The target is a MliC family protein from an unclassified Pseudoalteromonas.

Target sequence: MTKGLFLAIPAALILSACNELPKTQEGNAAINYHCDSGAVFSVRIDAESATLTLGLATHTLIGERAASGAKYSNEELTFWGKGDNSILMLNDETWQCQRSD

Starting antibody Fv, with heavy (HC) and light (LC) chains each numbered sequentially: VH: EVQLVESGGGLVQPGGSLRLSCAASGFTFSDYQMNWVRQAPGKGLEWVGEIRDKIYRYTTHYAESVKGRFTISRDDSKNSLYLQMNSLKTEDTAVYYCARLGENVYESSNEETYGGPWGQGTTVTVSS VL: DIVMTQTPLSLSVTPGQPASISCKSSQSFGNEMEGGNFNWVLQKPGQSPQRLIYELSNRVSGVPDRFSGSGSGTDFTLKISRVEAEDVGVYYCMQEISVITFGQGTKLEIK

All structures and binding effects here are computed predictions, untested by experiment.

How does HC K54->L/LC M33->L rate for predicted affinity: positive, negative or null? Null, most likely, so the starting design remains the reference for comparison. HC position 54, in CDR-H2, makes no lasting target contact with either side chain. In CDR-L1, leucine keeps methionine's packing against target W80, K82, S86 and I87 and loses only N85, suggesting that a similarly sized hydrophobic residue fits.

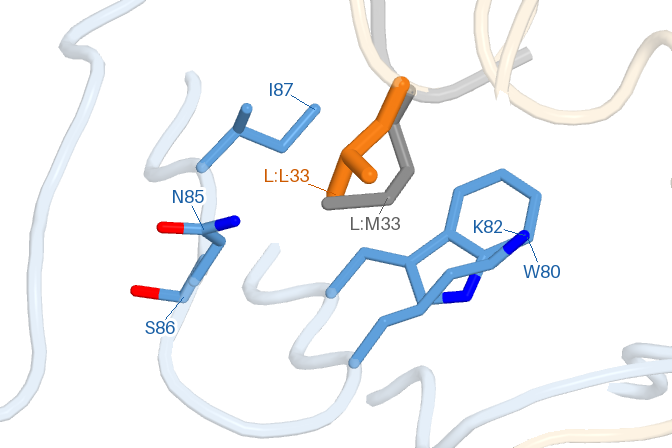
LC M33->L beside target W80, K82, N85, S86 and I87, with the old side chain gray, the new one orange and target residues blue. Dashes in these pictures mark polar contacts in a single prediction; some don't hold up in repeat predictions, and the text doesn't count them.

Does LC G36->K reduce the binder's predicted affinity? No, it raises it greatly, and this mutant becomes the reference. The CDR-L1 glycine makes a backbone hydrogen bond to target K82, whereas lysine rests against target N85. HC E103 also gains contact with target G83, while HC N104 loses its backbone bond there. Lysine's long side chain may cover surface that glycine cannot reach.

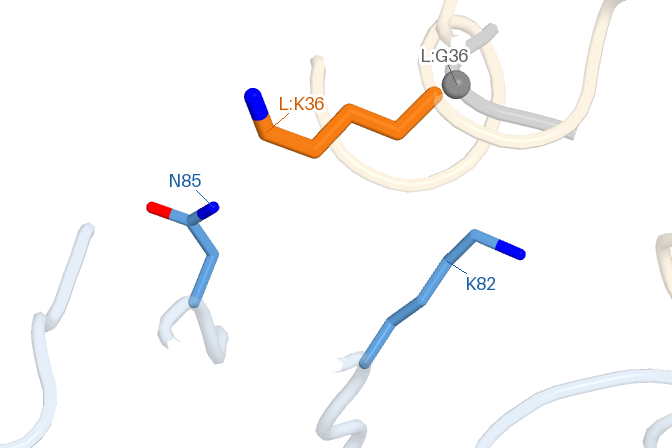
LC G36->K with target K82 and N85.

Is HC R52->H/LC K36->Y likely to harm binding? Yes, it is predicted to be very harmful, and the reference stands. In CDR-H2, arginine hydrogen-bonds to the backbone of target A66 and G69, but histidine only grazes A66. The tyrosine keeps contact with target N85 and adds a backbone bond to K82, while HC Y106 loses target I45. Histidine's shorter reach is a plausible cause, though neither substitution is isolated.

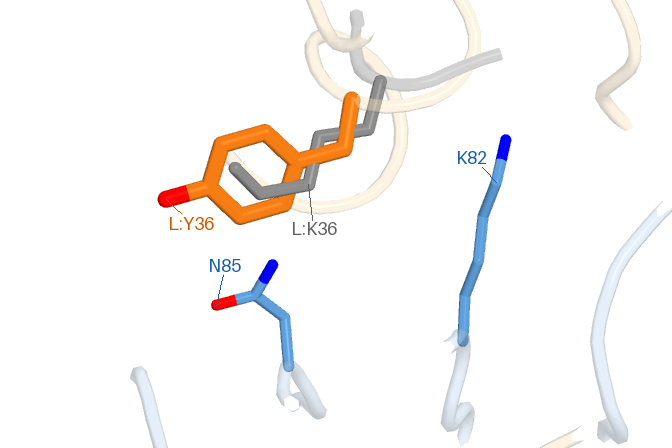
LC K36->Y with target K82 and N85.

Is HC R52->K positive, negative or null for modeled affinity? Most likely null, so arginine stays. Lysine keeps the bond to target A66 but not to G69. Elsewhere, HC N104 regains target G83 and LC V99 meets target R65, while HC Y106 loses its bonds to the target backbone. Another long, positively charged donor appears adequate here.

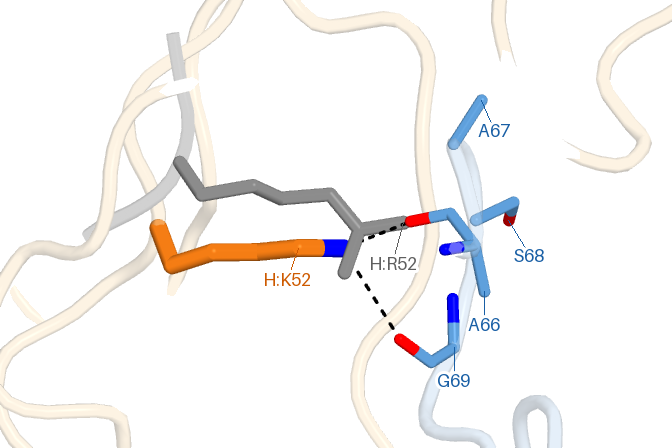
HC R52->K beside target A66, A67, S68 and G69.

Does HC G102->Y/HC E107->K lower the expected affinity? Yes, it lowers it, and the pair is dropped. Both sit in CDR-H3. Tyrosine packs against target S68, which glycine only brushes. Glutamate lightly touches target G83, D84 and R99, and lysine skims R99 alone. HC I55 gains target I45, while LC E32 loses target Q96. Lost glycine flexibility or a positive charge near target R99 could be responsible.

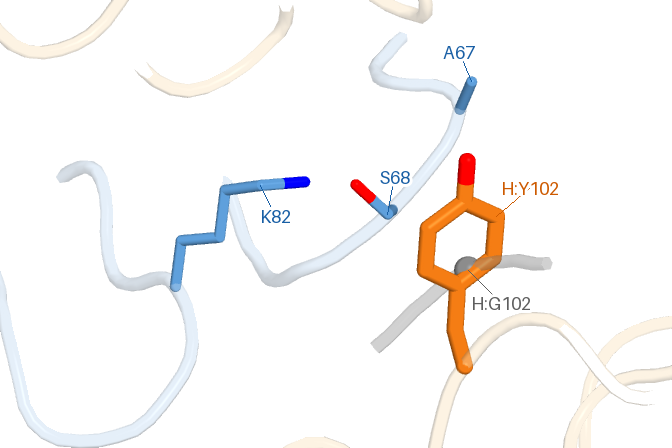
HC G102->Y with target A67, S68 and K82.

Is LC E34->Y/LC E96->A likely to be harmful to binding? Yes, the predicted harm is large, and neither is kept. In the reference, LC E34 lies against target W80, while LC E96 in CDR-L3 touches target S68 and forms a salt bridge with K82. The mutant cannot be placed reliably on the target, so its contacts are unknown. Alanine cannot make that salt bridge, a reasonable explanation, but the tyrosine may contribute.

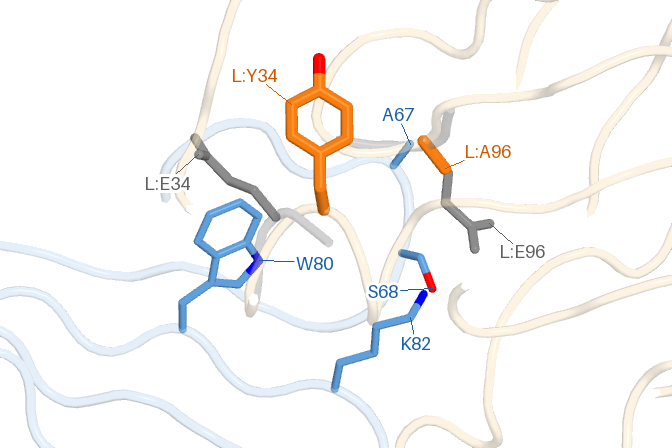
LC E34->Y/LC E96->A overlaid on the reference pose, with target A67, S68, W80 and K82.

How would you rate LC E32->P for predicted affinity: positive, negative or null? Positive, most likely, and it joins the reference. Proline contacts target Q96 just as glutamate does. Its neighbor LC N31 now reaches target I87, and HC N104 recovers its backbone bond with target G83. Because proline restricts the backbone, it may hold CDR-L1 in a shape that suits these target strands.

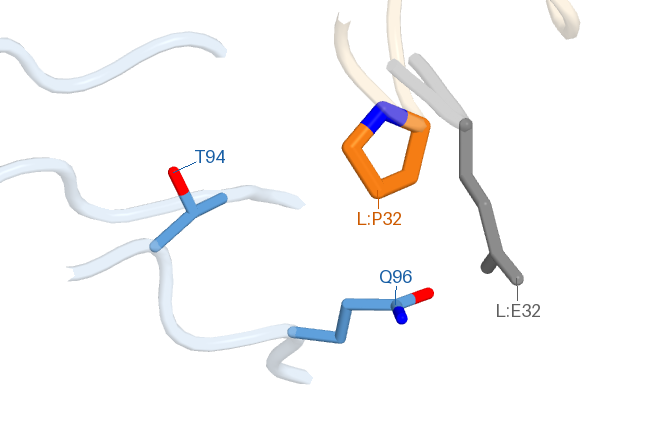
LC E32->P near target T94 and Q96.

Does HC V105->Y reduce computed affinity for the target? Yes, it reduces it, so valine stays. This CDR-H3 valine nestles against target I31, A70 and G81, and its backbone bonds to R99. Tyrosine loses that bond but adds target Y33, I45 and F79, hydrogen-bonding to Y33. The broader contacts do not explain the decline; the large ring may strain the loop.

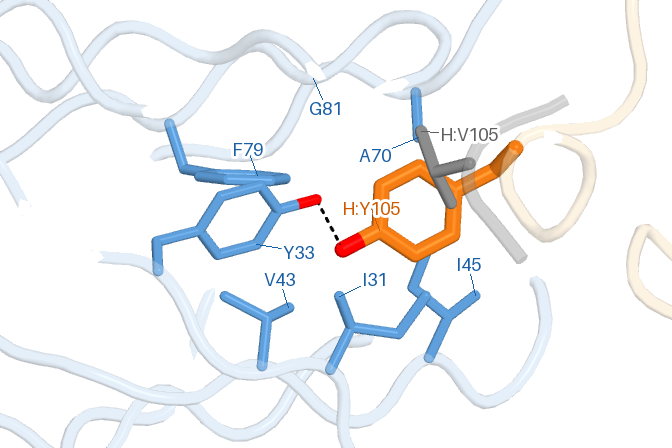
HC V105->Y among target I31, Y33, I45, A70, F79 and G81.

Is LC S98->D expected to hurt binding? No, it is likely neutral, and it is not carried forward. Serine in CDR-L3 lies against target R65, and aspartate keeps that contact while adding a salt bridge. The cost of stripping water from both charges may cancel their attraction.

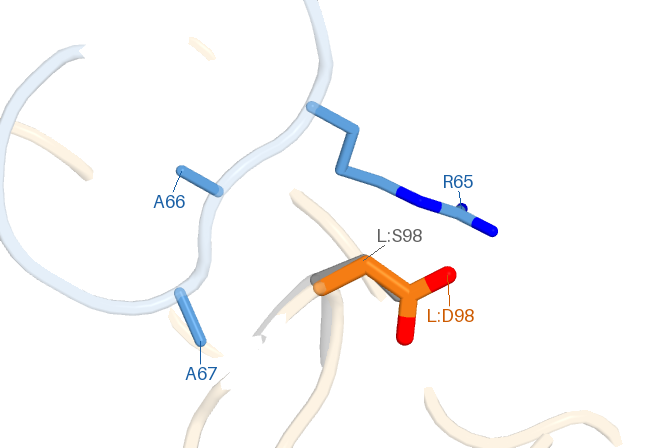
LC S98->D with target R65, A66 and A67.

Does HC Y56->F rate as positive, negative or null for modeled affinity? Null, most likely, leaving the reference unchanged. Either ring at this CDR-H2 position sits against target I45 and A70. Both partners are nonpolar, which may be why the hydroxyl is dispensable.

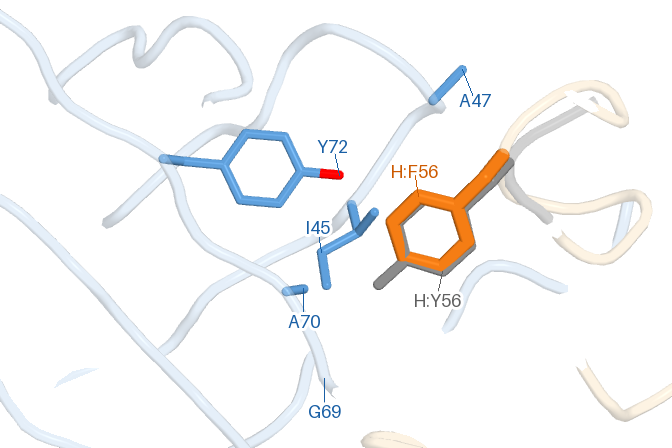
HC Y56->F beside target I45, A47, G69, A70 and Y72.

Does HC Y56->G/HC E103->Q weaken predicted binding? No, it leaves it about as is, and neither is adopted. Glycine gives up the ring's contacts with target I45 and A70, although HC V105 picks up I45. In CDR-H3, glutamine preserves the main-chain bonds to target S68 and G69, and trades a hydrogen bond to G83 for packing against K82 and G83. Unless the effects offset each other, neither the ring nor the charge seems essential.

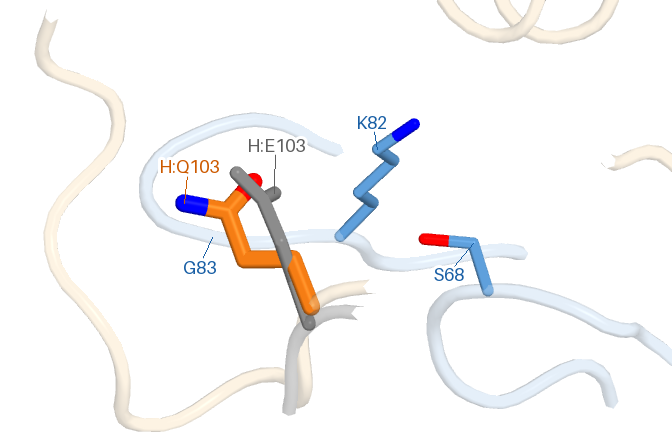
HC E103->Q with target S68, K82 and G83.

Is HC Y56->R likely to harm binding? No, the prediction is neutral, and tyrosine remains. Arginine replaces packing against target I45 and A70 with a hydrogen bond to the G69 backbone. Meanwhile, HC R52 loses its bonds to target A66 and G69, and HC Y106 its bond to target A29. Those particular bonds therefore seem replaceable.

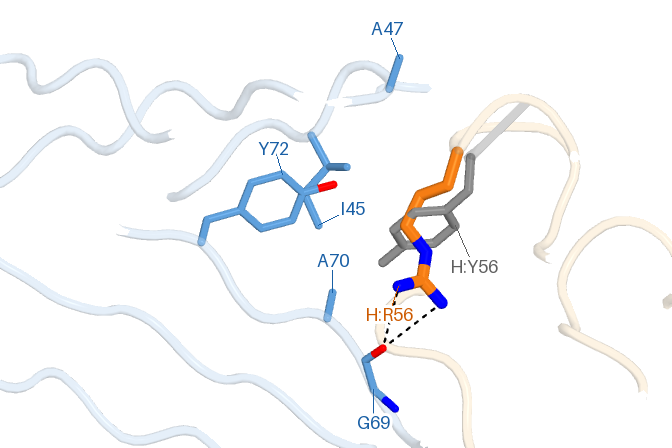
HC Y56->R beside target I45, A47, G69, A70 and Y72.

Is HC R52->I/LC V99->I positive, negative or null for predicted affinity? Strongly negative, most likely, so the reference holds. Beforehand, HC R52 bonds to target A66 and G69, and LC V99 in CDR-L3 only skims target R65 and A67. No trustworthy bound arrangement emerges for the mutant. Together with the histidine and lysine results, this suggests that HC position 52 prefers a long, basic side chain, though both unfavorable mutants carry a second substitution.

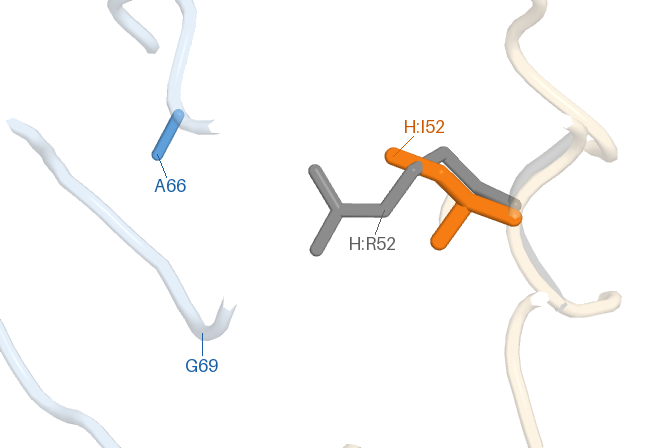
HC R52->I overlaid on the reference pose, with target A66 and G69.

Does LC M33->W reduce the binder's expected affinity? Yes, sharply, and methionine is retained. Both side chains touch target W80, G81, K82, N85, S86 and I87. With tryptophan, however, LC N31, LC P32 and LC K36 lose target I87, Q96 and N85, respectively. Since leucine appears tolerated, the bulky indole probably displaces the surrounding loop.

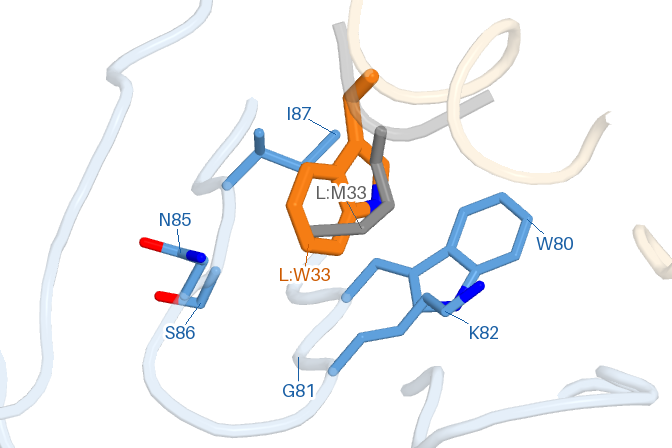
LC M33->W among target W80, G81, K82, N85, S86 and I87.

Is HC I55->V/HC E103->V likely to be harmful to binding? No, it is predicted to be beneficial, and both enter the reference. In CDR-H2, HC V55 still touches target G27 but lacks isoleucine's backbone bond with A47. HC V103 keeps the main-chain bonds to target S68 and G69, exchanging the bond to G83 for packing against K82. HC E50 also gains target A67, and HC E107 bonds to target R99. Valine may suit the hydrocarbon stem of target K82, but the credit cannot be divided between the substitutions.

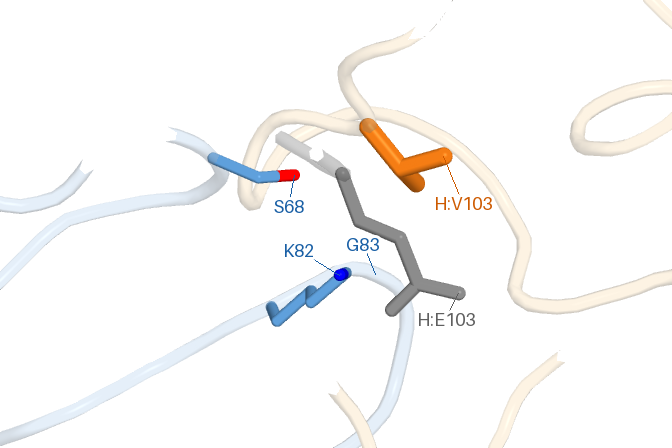
HC E103->V with target S68, K82 and G83.

The best design overall, predicted to bind far better than the start, carries HC I55->V/HC E103->V/LC E32->P/LC G36->K: VH: EVQLVESGGGLVQPGGSLRLSCAASGFTFSDYQMNWVRQAPGKGLEWVGEIRDKVYRYTTHYAESVKGRFTISRDDSKNSLYLQMNSLKTEDTAVYYCARLGVNVYESSNEETYGGPWGQGTTVTVSS VL: DIVMTQTPLSLSVTPGQPASISCKSSQSFGNPMEGKNFNWVLQKPGQSPQRLIYELSNRVSGVPDRFSGSGSGTDFTLKISRVEAEDVGVYYCMQEISVITFGQGTKLEIK

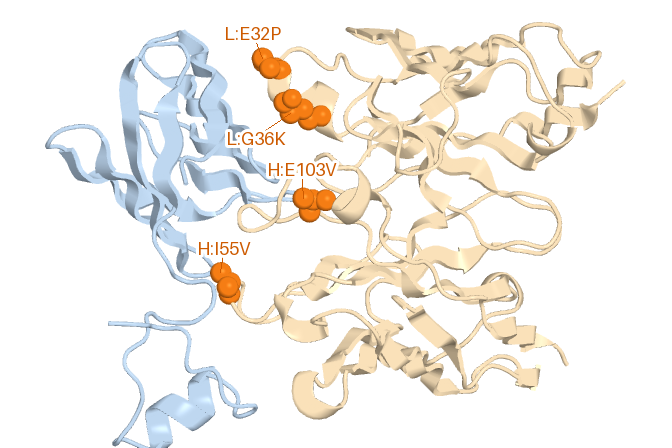
The whole final complex, with the target pale blue, the binder pale orange and side chains that differ from the start as orange spheres.

The predictions favor a binder that grips the target's R65 to G69 loop and covers the strands around its W80 and K82. Along the loop, they favor a long, basic residue at HC 52 and main-chain bonds from HC 103, where a negative charge seems unnecessary. On the strands, they favor compact valine at HC 105, a medium-sized hydrophobic residue at LC 33 and, probably, an acid at LC 96 to pair with target K82. Lysine at LC 36 and proline at LC 32 are the clearest individual gains, while HC 56 accepts varied side chains. Avoid large aromatics at LC 33 and HC 105, and be wary of shortening HC 52 or replacing LC E34 and LC E96 together.